# Substitutions in a nanobody designed against PilT

The nanobody covered a surface of the twitching motility protein PilT, from Pseudomonadota, made up of several helices, a short strand and the loops around them. Hydrophobic side chains there lay among scattered arginines and histidines, and the binder met them mainly with its long, acidic CDR3. All structures were computed, and effects on binding were judged from the modelled interface rather than measured.

Target sequence: MITATFRFYEELNDFLARPQRRRAFSCACPPGATAKHMIEALGVPHTEVELILVNGESVSFNRPLANGDRVAVYPKFEALDIQPLLRVRERPLRVMRFIADAHLGGLAPLLRLAGFDTLYDNHYPDADIEALAVAQQRIVLTRDRELLKRRSITHGCYIRALRPREQLREVFERLDLAGSAQPFRLCLMCNAPLRRIAKEEVGTRAPDGVLQRHNLFVTCDVCQRVFWEGSHWRRMRALMDSMAAAPDQSG

Starting nanobody: EVQLQASGGGLVQAGGSLRLSCAASGRTIDDYDAAWFRQAPGKEREFVTAISPDGSSTSYTDSVKGRFTISRDNAKNTVYLEMNSLKPEDTAVYYCATAISLDDDVDEDEEYYWYWGQGTQVTVSS

A model of the two together, with the target as the first chain:
Amino acid sequence: MITATFRFYEELNDFLARPQRRRAFSCACPPGATAKHMIEALGVPHTEVELILVNGESVSFNRPLANGDRVAVYPKFEALDIQPLLRVRERPLRVMRFIADAHLGGLAPLLRLAGFDTLYDNHYPDADIEALAVAQQRIVLTRDRELLKRRSITHGCYIRALRPREQLREVFERLDLAGSAQPFRLCLMCNAPLRRIAKEEVGTRAPDGVLQRHNLFVTCDVCQRVFWEGSHWRRMRALMDSMAAAPDQSG
Amino acid sequence: EVQLQASGGGLVQAGGSLRLSCAASGRTIDDYDAAWFRQAPGKEREFVTAISPDGSSTSYTDSVKGRFTISRDNAKNTVYLEMNSLKPEDTAVYYCATAISLDDDVDEDEEYYWYWGQGTQVTVSS
């Protein structure tokens, strides 16, 4: 017999016995047992598994396990994520939070504009993204498959599109974000909460024509910028509404 | 944080040329629409020109077509306005502005643009 340590992520925990859920645990394995053998012996169907890491390396189902192996098992992110990653009882007051890698500099401001807390810095090394994602329970958005293979990344979304608006559509569809969008909540540059200000307090921070045509103003206490619902916001809201309003009419 | 610094203005004789630069800092503007607006003394700010992130879409107000050219160098995080055949009527403070691009078109309405530079004075003498 050999001993390996297992950790199952997300929906896979629903198949496990209660003492084994959402934690690392040791398991005695017969000599020559494969990752598939032990995953299924623990109650998890192999068809629910998308990724297996052994000692931080992606492996096949047929990998023989050795004494001291650390096995992390992940579900299919896209297939299992019809619901957001948060459970209903624990989620009603929680907002999905993101961290984006350096390649997603156009996506991050759009997510913030839509009301989603999104960390982004084009200087973050992959190790910092990993540490922040773990520490703050953030979904990693990336175009880099190697980042998603890291052992401690539990929630990730691989982004295929190249243009920011298509990247936004991809994330909204995959994670079903349209119902959770709350525009005018976050500064698109500072990721800080916006607050309402009276039109009379805006002063010269907005053009006179804007002051004449608009009554809703918000400001960022970090950068002091003022934002309003102009044509850019109307196009953004129309885009979000189109994602929420109806399924594809061809279907 | 996006900050825009417009430069390159000055005094020039009619028929002359100037090149304005709008340098962005804080983050890259590779995915932003960029535009130039101008405001002459006693007049409202007016649209001059705009360019999409990849340069595939541009727009010019009629009075500058054929004389002004907008361009961008995303590697330098900078937008340019090349002004040729300048006329006294071009005298104004020129402002650069940006906003995240949401489609393939540019917008001529100043309300579209969230980030604005301080402006640079262009004076064209007769």

Residues are numbered sequentially along each chain, not by an antibody scheme. Each design carried one binder substitution and was compared with the working design, the best up to that point.

## 1. Y32W

Binder Y32, in CDR1, only grazed target P109. With tryptophan there, the nanobody was predicted to bind more tightly, and this became the working design. W32 rested against target M189, probably because the larger ring could reach a hydrophobic patch that tyrosine missed.

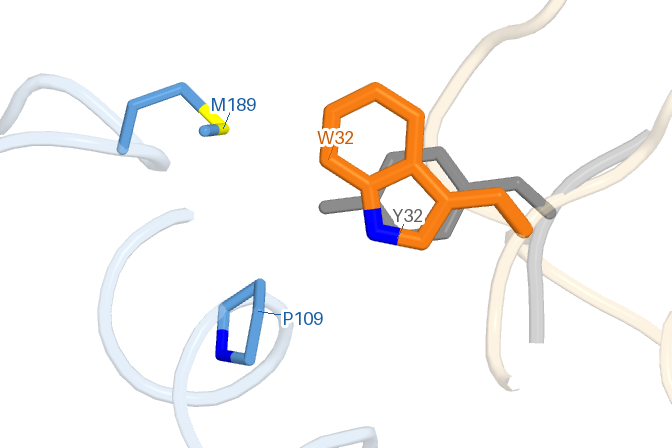
Y32W near target P109 and M189, with the old side chain gray, the new one orange and target residues blue. Throughout, dashed lines are the polar contacts of just the one model drawn; only those that persist from model to model count as bonds in the text.

## 2. W114P

In CDR3, W114 lay against target L188, M189, R225, F227 and H232 and made a backbone hydrogen bond to R225. Proline left predicted binding essentially unchanged and was not adopted. Only the hydrogen bond survived, so the contacts do not explain why losing the ring cost so little.

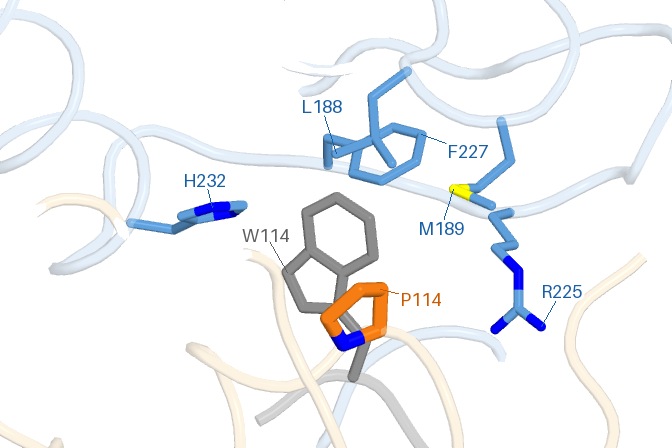
W114P beside target L188, M189, R225, F227 and H232.

## 3. Y112Q

The ring of CDR3 residue Y112 leaned on target H232 and R235. Glutamine was predicted to destabilize the complex, so tyrosine stayed. Q112 merely brushed those residues and S231, suggesting that a flexible amide could not replace a flat aromatic face against histidine and arginine.

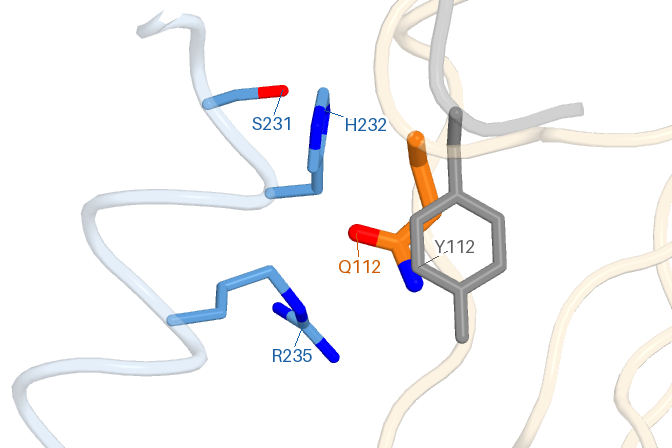
Y112Q with target S231, H232 and R235.

## 4. D31T

D31, in CDR1, touched target G106 and hydrogen-bonded to its backbone. The threonine variant was predicted to bind about as well and was set aside. T31 lost the bond but contacted both G106 and P164, which may have been an even exchange.

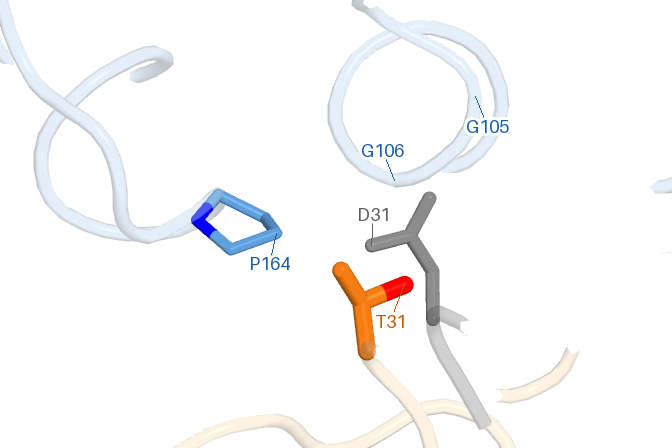
D31T near target G105, G106 and P164.

## 5. I100T

CDR3 residue I100 sat among target P109, L188 and M189, with a backbone hydrogen bond to H232. With threonine, the nanobody was predicted to bind more weakly, and isoleucine was retained. The pose shifted, leaving T100 against target L110 and P164 without that bond. A smaller, more polar side chain probably suited the hydrophobic site less well.

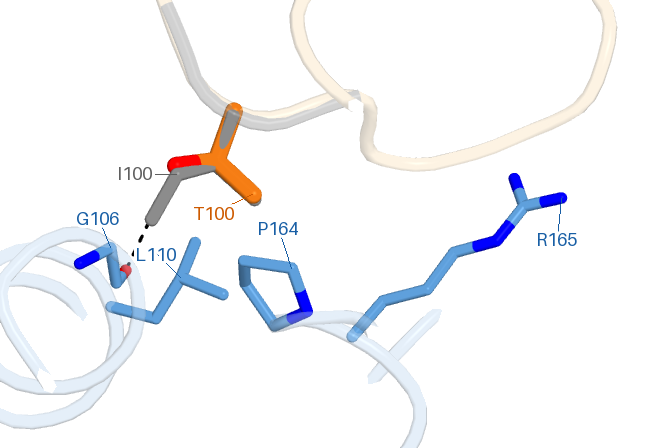
I100T with target G106, L110, P164 and R165, the old binder superimposed on the new pose.

## 6. I100W

The same isoleucine, in contact with target P109, L188, M189 and H232, was next replaced by tryptophan. This was predicted to destabilize the complex and was not kept. W100 preserved those contacts and added L110, but binder D31 lost target G106 and binder L102 lost target H232. The bulky ring may have displaced its neighbours, implying that size mattered here as well as hydrophobicity.

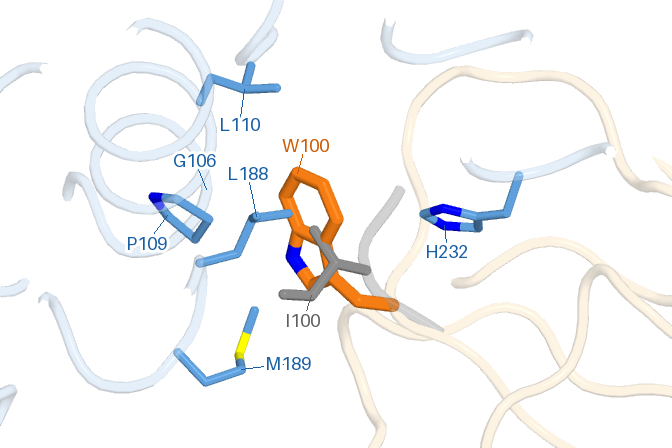
I100W among target G106, P109, L110, L188, M189 and H232.

## 7. D107N

D107, in CDR3, lay alongside target R235 and formed a salt bridge with it. Neutral asparagine made no appreciable difference to predicted binding, and the working design stood. N107 hardly reached R235. The bridge may have been worth little, or new contacts elsewhere, including those of binder D31 and V2, may have offset its loss.

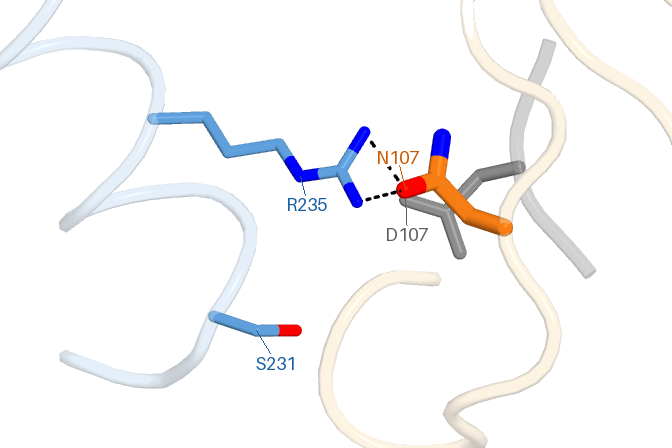
D107N next to target S231 and R235.

## 8. E111D

CDR3 residue E111 touched target V210 and formed a salt bridge with R213. Shortened to aspartate, it gave a nanobody predicted to bind much more tightly, which became the working design, now carrying W32 and D111. D111 kept the bridge, nestled against target R213 and G230, and hydrogen-bonded to H214. It also bonded through its backbone to W228, and to the backbone of S231. The shorter side chain apparently fitted this polar site closely enough to engage several partners at once.

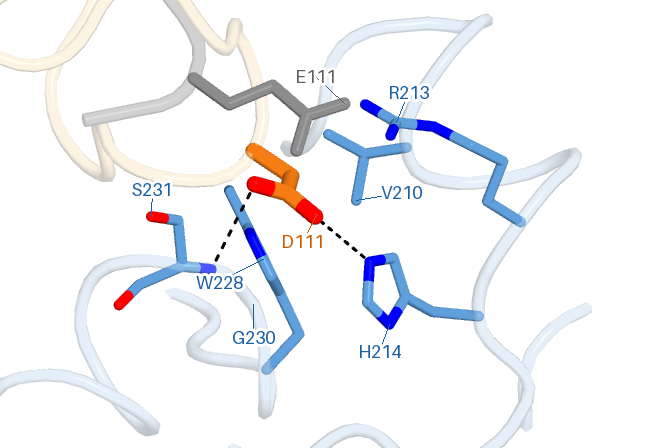
E111D with target V210, R213, H214, W228, G230 and S231.

## 9. R27K

In CDR1, R27 contacted target M189 and hydrogen-bonded to the backbone of G105. Lysine was predicted neither to stabilize nor to destabilize the complex and was not carried forward. K27 retained only the M189 contact, so the hydrogen bond probably contributed little.

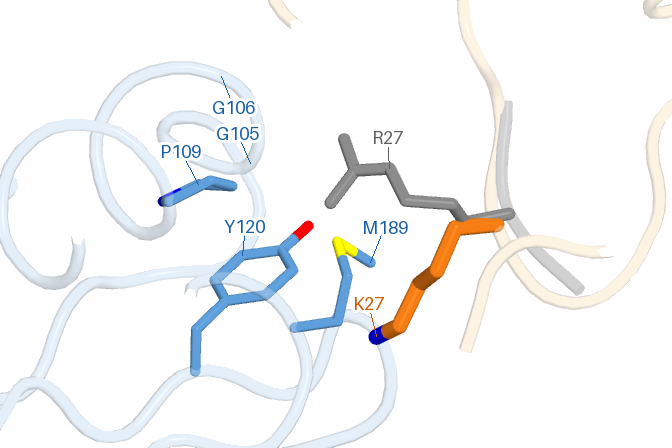
R27K near target G105, G106, P109, Y120 and M189.

## 10. D54Y

D54, in CDR2, formed a salt bridge with target R163. Predicted binding was about the same with tyrosine, and aspartate remained. Y54 found no consistent partner on the target, suggesting that the bridge had been dispensable.

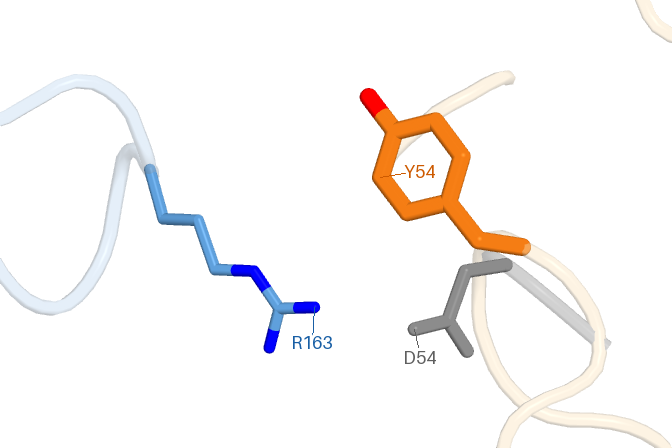
D54Y beside target R163.

## 11. D104Y

CDR3 residue D104 was paired with target R165 in a salt bridge. The tyrosine variant was predicted to bind neither more tightly nor more weakly and was not adopted. Its ring settled against target R163 and P164, perhaps making up for the lost charge pair.

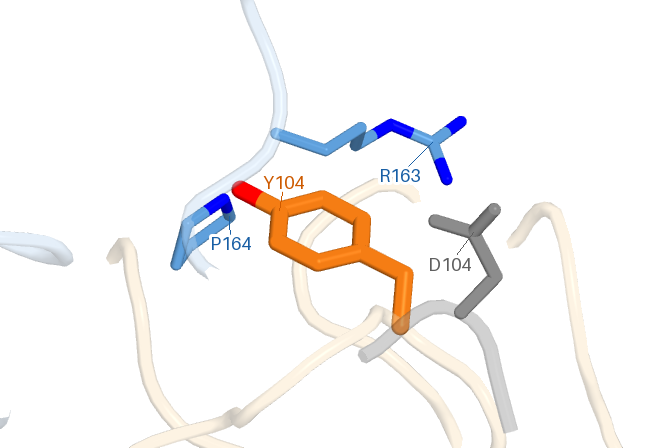
D104Y with target R163 and P164, the old binder superimposed on the new pose.

## 12. W32Y

W32, by now resting on target L188 and M189, was returned to the original tyrosine. The nanobody was predicted to bind far more weakly, so tryptophan was kept. Y32 made no lasting target contact, and although binder Y115 picked up M189, this evidently did not compensate. The result supported the inference that this position needed the reach of the larger ring.

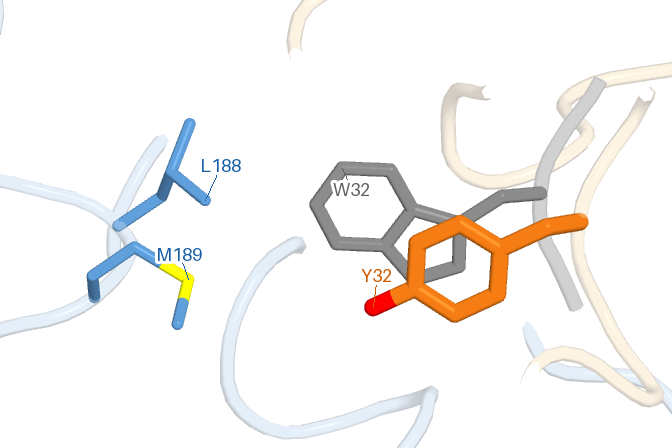
W32Y near target L188 and M189.

## 13. W114Y

In the working design, CDR3 residue W114 contacted target L113, F184, L188, F227, W228 and H232. Tyrosine was predicted to stabilize the complex and joined W32 and D111 in the working design. Y114 gave up L113 and L188, kept the other contacts and added a hydrogen bond to the backbone of W228. Since proline had earlier matched tryptophan, the gain more likely came from this bond than from the amount of hydrophobic contact.

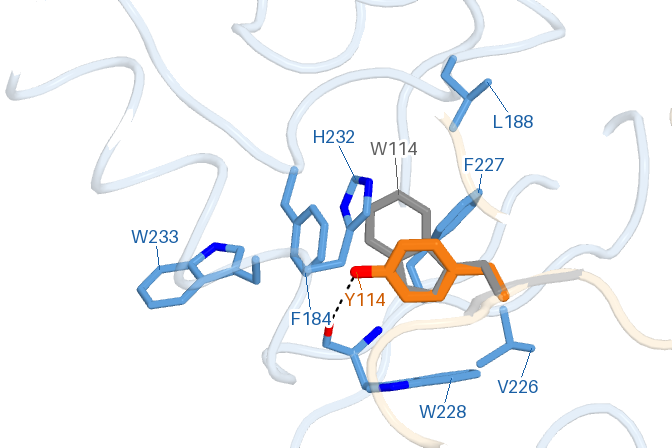
W114Y among target F184, L188, V226, F227, W228, H232 and W233.

## 14. D111T

D111, in CDR3, lay against target G230, formed a salt bridge with R213 and hydrogen-bonded to H214, W228 and S231. With threonine, the nanobody was predicted to bind more weakly, and aspartate was retained. T111 touched V210 and H214 and kept the bonds to W228 and S231, but lost the salt bridge and the H214 bond, although binder E110 took over pairing with R213. Taken with the glutamate result, this suggested that the site preferred a side chain both short and negatively charged.

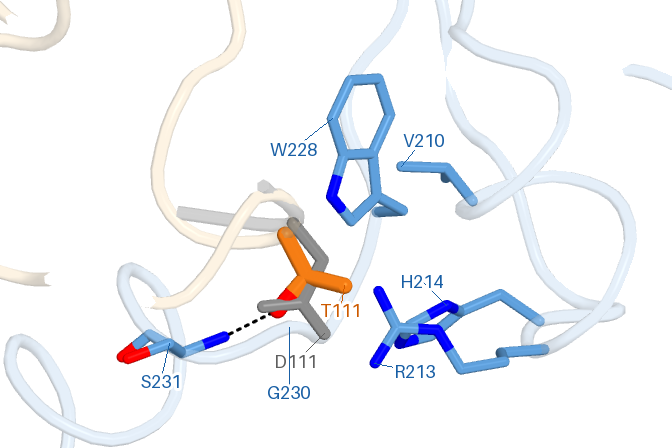
D111T with target V210, R213, H214, W228, G230 and S231.

## What the predictions favor

The best design came from design 13 and combined Y32W, E111D and W114Y. Its interface was modelled with confidence, and it was predicted to bind much more tightly than the starting nanobody.

Final nanobody: EVQLQASGGGLVQAGGSLRLSCAASGRTIDDWDAAWFRQAPGKEREFVTAISPDGSSTSYTDSVKGRFTISRDNAKNTVYLEMNSLKPEDTAVYYCATAISLDDDVDEDEDYYYYWGQGTQVTVSS

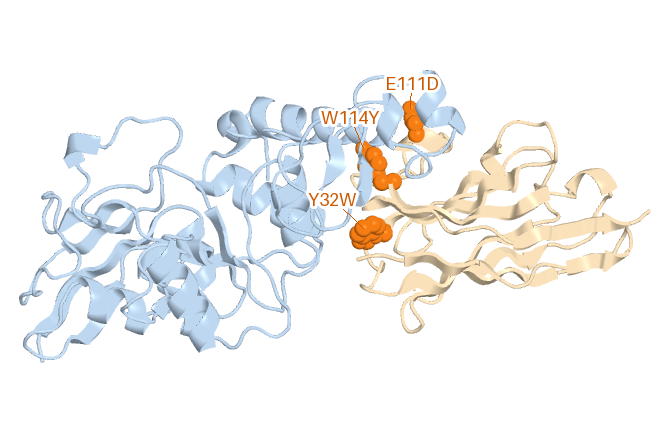
The final complex, with the target pale blue, the binder pale orange and the side chains that differ from the start shown as orange spheres.

The predictions favored tryptophan at binder position 32, to reach target L188 and M189, and aspartate at 111, to pair with target R213 and bond to H214. They also favored a medium-sized hydrophobic residue at 100, near target P109 and L110, an aromatic ring at 112, against target H232 and R235, and tyrosine at 114, where it could bond to the backbone of target W228.

Binder positions 27, 31, 54, 104 and 107 each tolerated the one substitution tried, even where a salt bridge was lost. The choices to avoid, by these predictions, were a smaller ring at 32, a polar or bulky residue at 100, loss of the ring at 112, and a longer or uncharged side chain at 111.